User: How does this 76-residue minibinder sit on its target, an N-acetyltransferase domain-containing protein?

Target: MRLFLRPVTPSDADDLYRIYGDPATNTFNPAGPHPDIHHSREVLSRSIRHWELNGFGSWAISLQDNPERIIGFGGLSIRSFADITINNLGYRFSPESWGKGLATEFANYAVSYGFEEIKLAEISAVVRANHLASQKVLIKAGLRHTRDIYDLENAPASMLFTLSQDEWNQKRG

Starting design: MEEELRKRLLRLVEEALKDDPDVESIHVVIATTPLFRDKFTVIVMSKKGKGVAPVPMRKVANMTKEELEELVERLR

Predicted complex (target, then binder):
Amino acid sequence: MRLFLRPVTPSDADDLYRIYGDPATNTFNPAGPHPDIHHSREVLSRSIRHWELNGFGSWAISLQDNPERIIGFGGLSIRSFADITINNLGYRFSPESWGKGLATEFANYAVSYGFEEIKLAEISAVVRANHLASQKVLIKAGLRHTRDIYDLENAPASMLFTLSQDEWNQKRG
Amino acid sequence: MEEELRKRLLRLVEEALKDDPDVESIHVVIATTPLFRDKFTVIVMSKKGKGVAPVPMRKVANMTKEELEELVERLR
């Protein structure tokens, strides 16, 4: 694996804002880019707390040969939508890192990690119907579209992709 | 004991860099990447940039002055 994955720290706020505040990485995101560094710090603080409470969470992502240069963020996190709670797989990579298969490499690792090490029963992801590239990454990682959900007020439904531990073990076994 | 060793390493690096006015923060975490799980990852944020270096966990309890100086030099 080409990636270096470490838990996020408070020192990651500028990089998180650089990546999540960039309009280019928000083309398919109805919520839009992070509006300022303060928003990014709040997201980061919640991510750090998630690690403390659950023992898993969001990683800062770099290449192993350049761990100082953050090229993305992603991980597994518990998310709730009205009456449903999921173990959410999410990620976002900086534009300079696109087109190299890195998102797929990350998704494969995160799925394996969630099932083998964290022992999750199920991993899910939420993706827009028009974001075909992200859907392909999820399908390659073994997730399948199982239903639609309303995850943002005043926006069309999003697709919920899911993979159970039983399904994952059958494909590997 | 991993947490005690993590805190020890953090204190050693903090003491070694206490008089460097460019240092803004120091963090010690454990990377999830398989080849790095027996190591701490030390991150030093400074006005001049970011330093990142691994330290094998087993070396922390008995880290020599020479090893600490070598580590700090890589982090600058």

Expert: All structures and binding effects here come from computation, not measurement. A binder loop lies along a target strand, with Thr32 and Thr33 hydrogen-bonding to the backbone of target Leu5. Around them, binder Ala31, Pro34, Phe36 and Arg37 meet a patch that includes target Phe4, Tyr109 and Glu117. The binder's strands cover a more polar surface around target Arg6, Ser11, Asp15 and Glu68. This design is the first baseline.

User: Will R37Q with I43R let the binder engage the target more strongly?

Expert: No, far less strongly, by prediction. Loop residue Arg37 hydrogen-bonds to target Tyr109 and pairs with Glu117, while strand residue Ile43 rests against target Arg6. The mutant cannot be placed reliably, but losing a salt bridge and putting arginine beside arginine could both hurt.

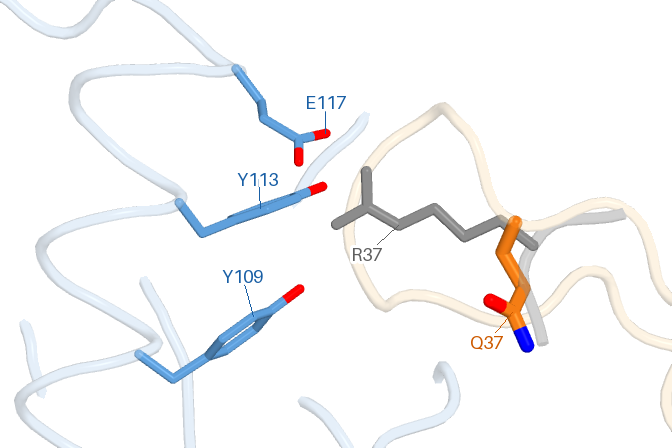
R37Q overlaid on the baseline pose near target Tyr109, Tyr113 and Glu117, with the old side chain gray, the new orange and target residues blue. The close-ups each come from a single predicted structure, whose polar contacts are dashed; a bond that most other predictions lack is treated as absent in the text.

User: Does the M45A, K50L mutant retain less affinity than the baseline?

Expert: No, it is predicted to hold more, and becomes the baseline. On the binder's strands, Met45 lies against target Ser11, and Lys50 pairs with target Asp15 but sits near the positive Arg6. Ala45 and Leu50 only graze the target, while binder Val52 gains a backbone hydrogen bond to Glu68. Relief of repulsion may outweigh the lost salt bridge, though neither mutation is tested alone.

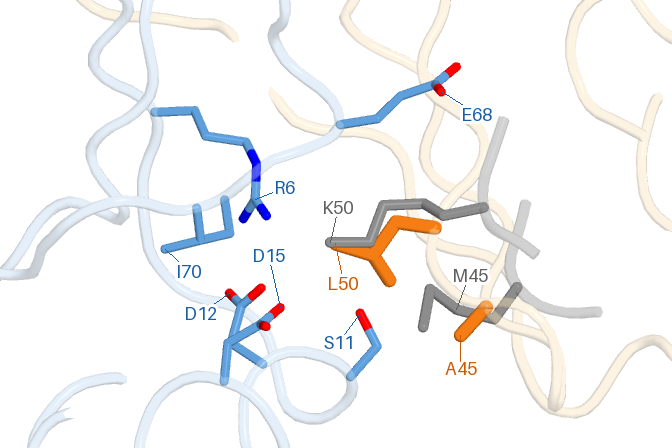
K50L and M45A beside target Arg6, Ser11, Asp15 and Glu68.

User: Is it true that T32F with L50K would leave binding unaffected?

Expert: No, predicted binding would drop. In the loop, Phe32 keeps the backbone bonds and reaches target Pro7 and Trp51, but loses threonine's hydrogen bond to Trp59. Lys50 pairs with target Asp12 and Asp15, yet again approaches Arg6. Either the missing bond or the repulsion could be responsible.

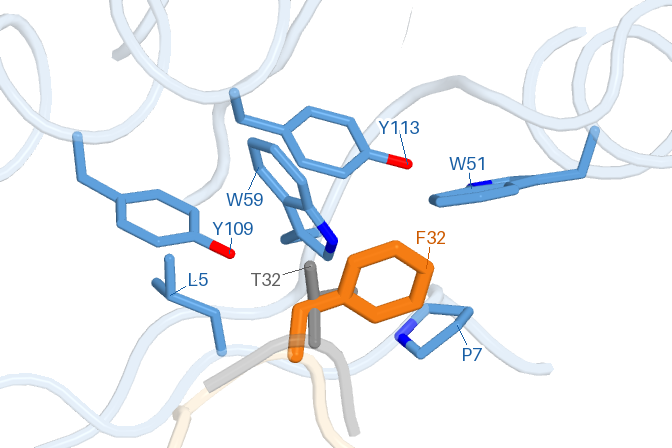
T32F among target Pro7, Trp51, Trp59 and Tyr113.

User: Will R37D with T41S strengthen binding?

Expert: No, the computed binding is much weaker, with no dependable placement. Asp37 would bring a negative charge toward target Glu117, Arg37's partner, and Ser41 trims a strand side chain that touches target Phe4. Both are plausible costs.

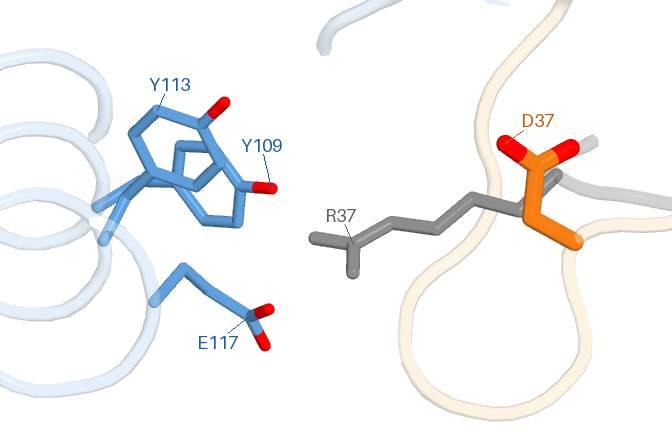
R37D overlaid on the baseline pose near target Tyr109 and Glu117.

User: Does the T32I, T33V mutant retain less affinity?

Expert: Yes, far less is predicted. Both new residues touch target Leu5 and Tyr109 and bond to Leu5 through their backbones, but the threonine hydroxyl bonds to target Trp59 and Leu5 disappear. Neighboring contacts shift too, with binder Phe36 leaving target Phe4. Hydrophobic contact seems a poor substitute for those hydroxyls.

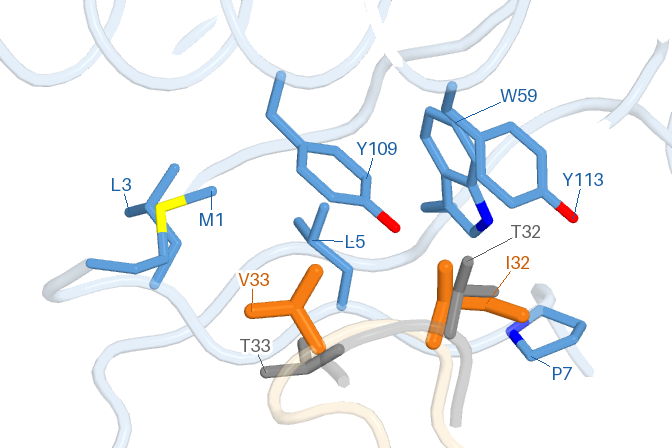
T32I and T33V with target Met1, Leu5, Trp59 and Tyr109.

User: Would A31K with T33Y leave binding unaffected?

Expert: No, modelled binding would fall sharply. Ala31 fits against target Phe4 and Arg6, and Thr33 bonds to target Leu5. The mutant's position is uncertain, but lysine may repel Arg6, and tyrosine is probably too long to reproduce threonine's bond.

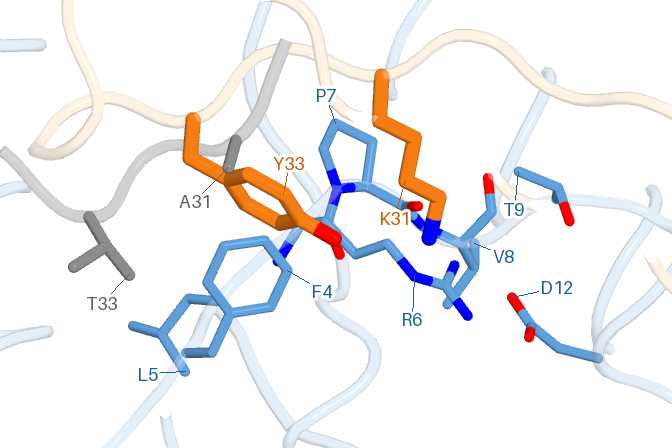
A31K and T33Y overlaid on the baseline pose near target Phe4, Leu5 and Arg6.

User: Will F36Y with L50F give a stronger hold?

Expert: No, a far weaker one is expected. Phe36 touches target Phe4 and Gln64, whereas Tyr36 keeps only Phe4. Phe50 leans on target Ser11 and Glu68, which Leu50 merely brushes. These modest changes do not explain so large a loss.

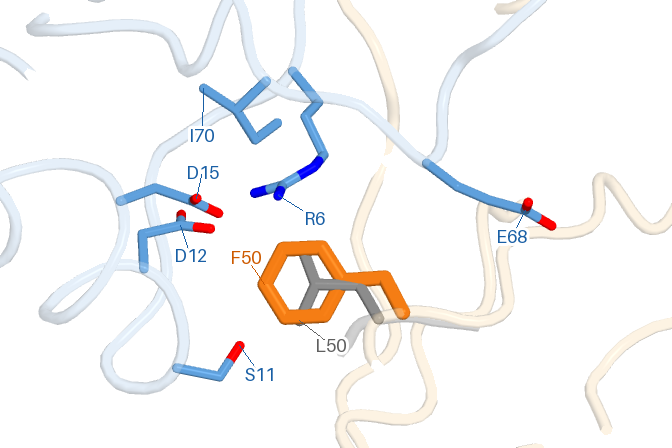
L50F beside target Arg6, Ser11, Glu68 and Ile70.

User: Does the P34I, R74H mutant retain less affinity?

Expert: Yes, much less in the prediction, which finds no trustworthy arrangement. Pro34 rests on target Tyr109, while Arg74, on a binder helix, hardly reaches target Glu68. Proline's rigidity may help shape the loop, though R74H could contribute to the loss.

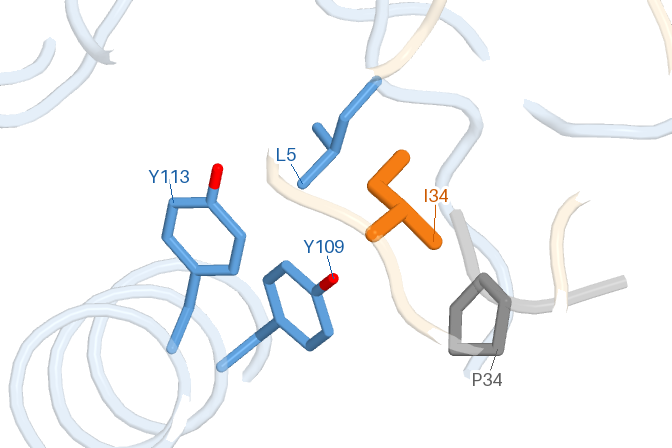
P34I overlaid on the baseline pose near target Leu5, Tyr109 and Tyr113.

User: Is binding unaffected by A31M with P34W?

Expert: No, it is predicted to drop steeply. Compact Ala31 and Pro34 fit against target Phe4, Arg6 and Tyr109. Larger replacements may crowd this patch or reshape the loop, but the mutant has no reliable structure on the target to confirm that.

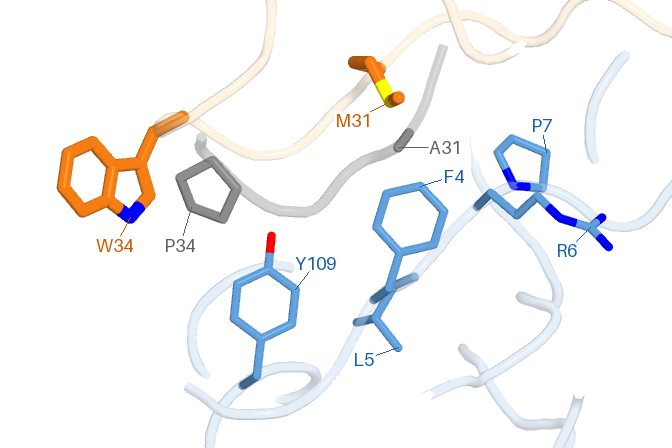
A31M and P34W overlaid on the baseline pose near target Phe4, Arg6 and Tyr109.

User: Will I30M with T32Q let the binder engage more strongly?

Expert: No, far less strongly as modelled, and its placement is unresolved. Loop residue Ile30 only skims target Pro7, whereas Thr32 nestles among target Trp59, Tyr109 and Tyr113. Glutamine is also polar, but its length may spoil that fit.

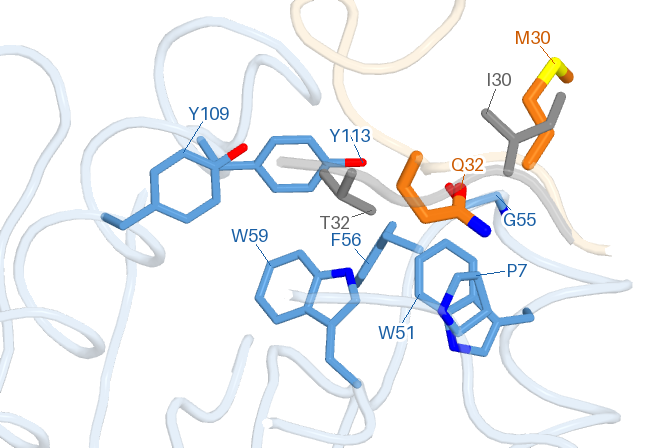
T32Q and I30M overlaid on the baseline pose near target Pro7, Trp59 and Tyr113.

User: Does the A45K, G51H mutant retain less affinity?

Expert: No, it holds more by prediction, and becomes the baseline. Where Ala45 scarcely meets target Ser11, Lys45 lies against Ser11 and Asp14 and forms a salt bridge with Asp14. On the third strand, His51 only brushes target Glu68, as glycine does. The salt bridge is the likelier explanation, although the mutations are not separated.

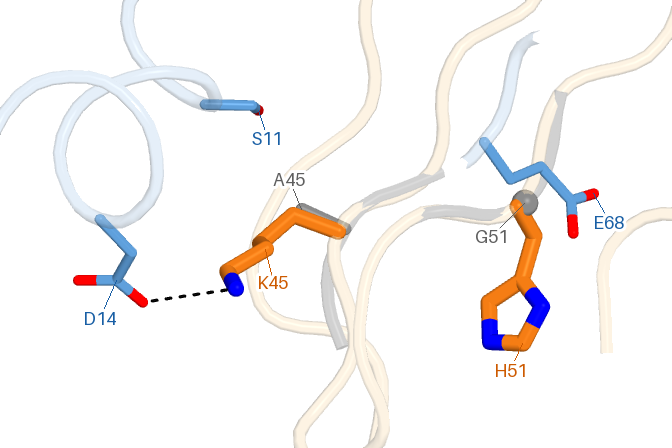
A45K and G51H with target Ser11, Asp14 and Glu68.

User: Is it true that K45L with L50I would leave binding unaffected?

Expert: No, computed binding would drop greatly. Leu45 still touches target Ser11 but cannot pair with Asp14. Leu50 rests on target Ile70 in this baseline, a contact Ile50 loses. Both charge and side-chain shape may matter here.

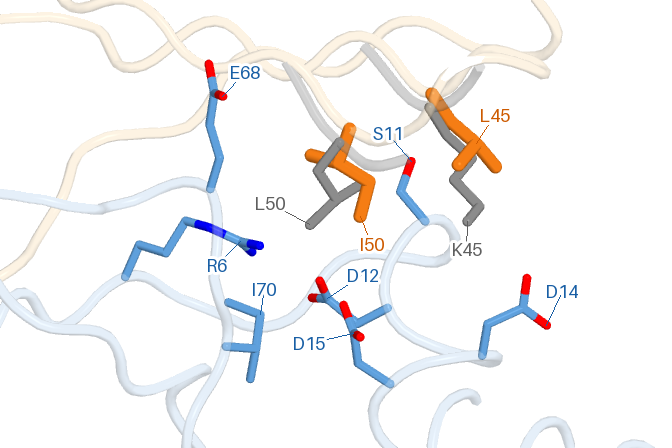
K45L and L50I near target Ser11, Asp14 and Ile70.

User: Will V52M with R74N strengthen binding?

Expert: No, it is predicted to weaken. Strand residue Met52 keeps valine's contacts with target Pro67 and Glu68 and adds Phe4 and Arg6, but binder Thr41 loses touch with Phe4. Asn74 gives up a faint contact with target Glu68. The longer methionine may displace its neighbor.

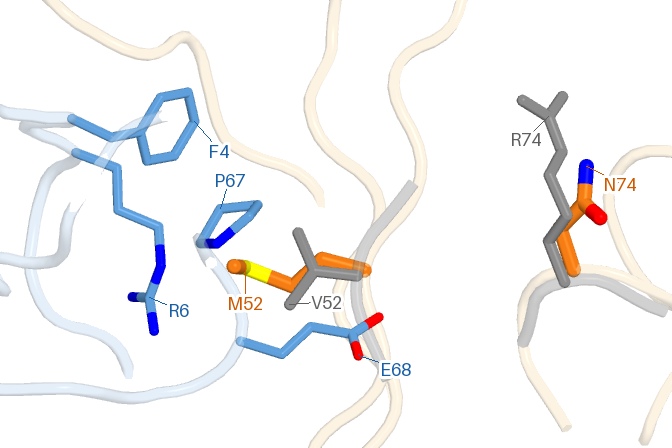
V52M and R74N with target Phe4, Arg6, Pro67 and Glu68.

User: Does the T32I, V52W mutant retain less affinity?

Expert: Yes, far less is expected. Ile32 keeps the backbone bonds but lacks threonine's hydrogen bond to target Trp59. Trp52 extends beyond valine's reach to target Phe4, which binder Thr41 again loses. Both the missing hydroxyl and the added bulk are suspects.

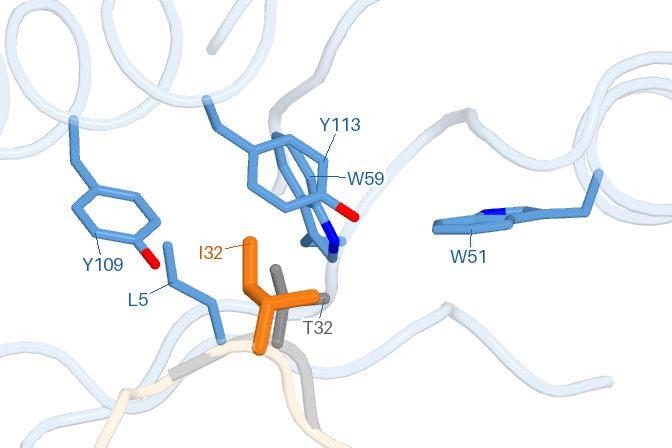
T32I among target Leu5, Trp59, Tyr109 and Tyr113.

User: Would I30T with I43V leave binding unchanged?

Expert: No, predicted binding would drop. Thr30 skims target Pro7 and Val43 meets target Arg6, just as the isoleucines do, so the contacts offer no clear explanation.

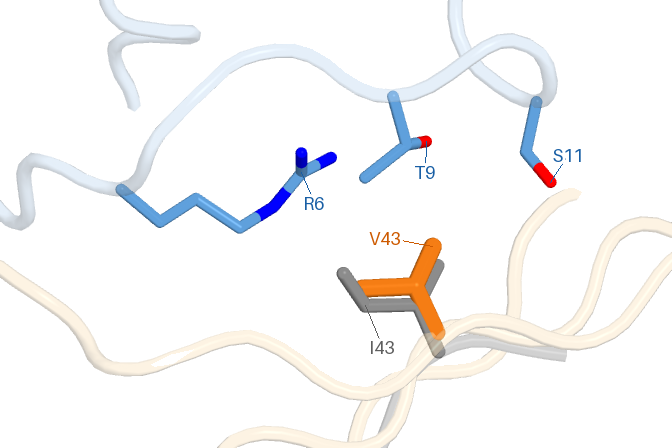
I43V near target Arg6, Thr9 and Ser11.

User: Will H27V with P34L let the binder engage more strongly?

Expert: No, far less strongly, by prediction. On the first strand, His27 touches target Thr9 and Pro10 and hydrogen-bonds to Ser11, while Val27 keeps only Thr9. Leu34 loses proline's contact with target Tyr109. Binder Val29, Ala31 and Arg37 also lose contacts, suggesting a wider loosening.

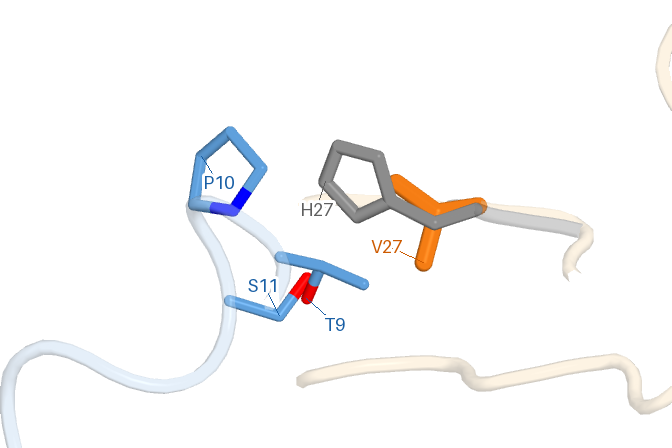
H27V beside target Thr9, Pro10 and Ser11.

User: Which design comes out best overall?

Expert: The one carrying M45K, K50L and G51H relative to the start. It is predicted to bind better than the starting design, with a confidently modelled interface.

Final design: MEEELRKRLLRLVEEALKDDPDVESIHVVIATTPLFRDKFTVIVKSKKGLHVAPVPMRKVANMTKEELEELVERLR

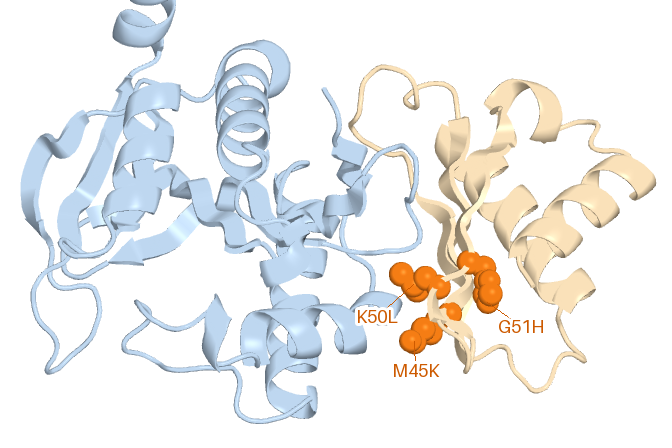
The whole final complex, with the target pale blue, the binder pale orange and side chains that differ from the start as orange spheres.

User: What does this target want from a binder?

Expert: The mutations come in pairs, so individual preferences are inferences. The predictions favor a compact binder loop against the target's aromatic patch: small Ala31, hydroxyl-bearing Thr32 and Thr33, rigid Pro34, Phe36 against target Phe4, and positive Arg37 facing target Glu117.

On the binder's strands, they favor a hydrogen-bonding His27 by target Ser11, Ile43 against target Arg6, positive Lys45 by target Asp14, Leu50 against target Ile70, and a modest Val52 that leaves room for Thr41.

They disfavor enlarging the loop residues, removing their hydroxyls, giving up the salt bridges to target Asp14 and Glu117, and placing positive charge near target Arg6. Extra bulk at binder position 50 or 52 also accompanies weaker predicted binding, even when it adds contact.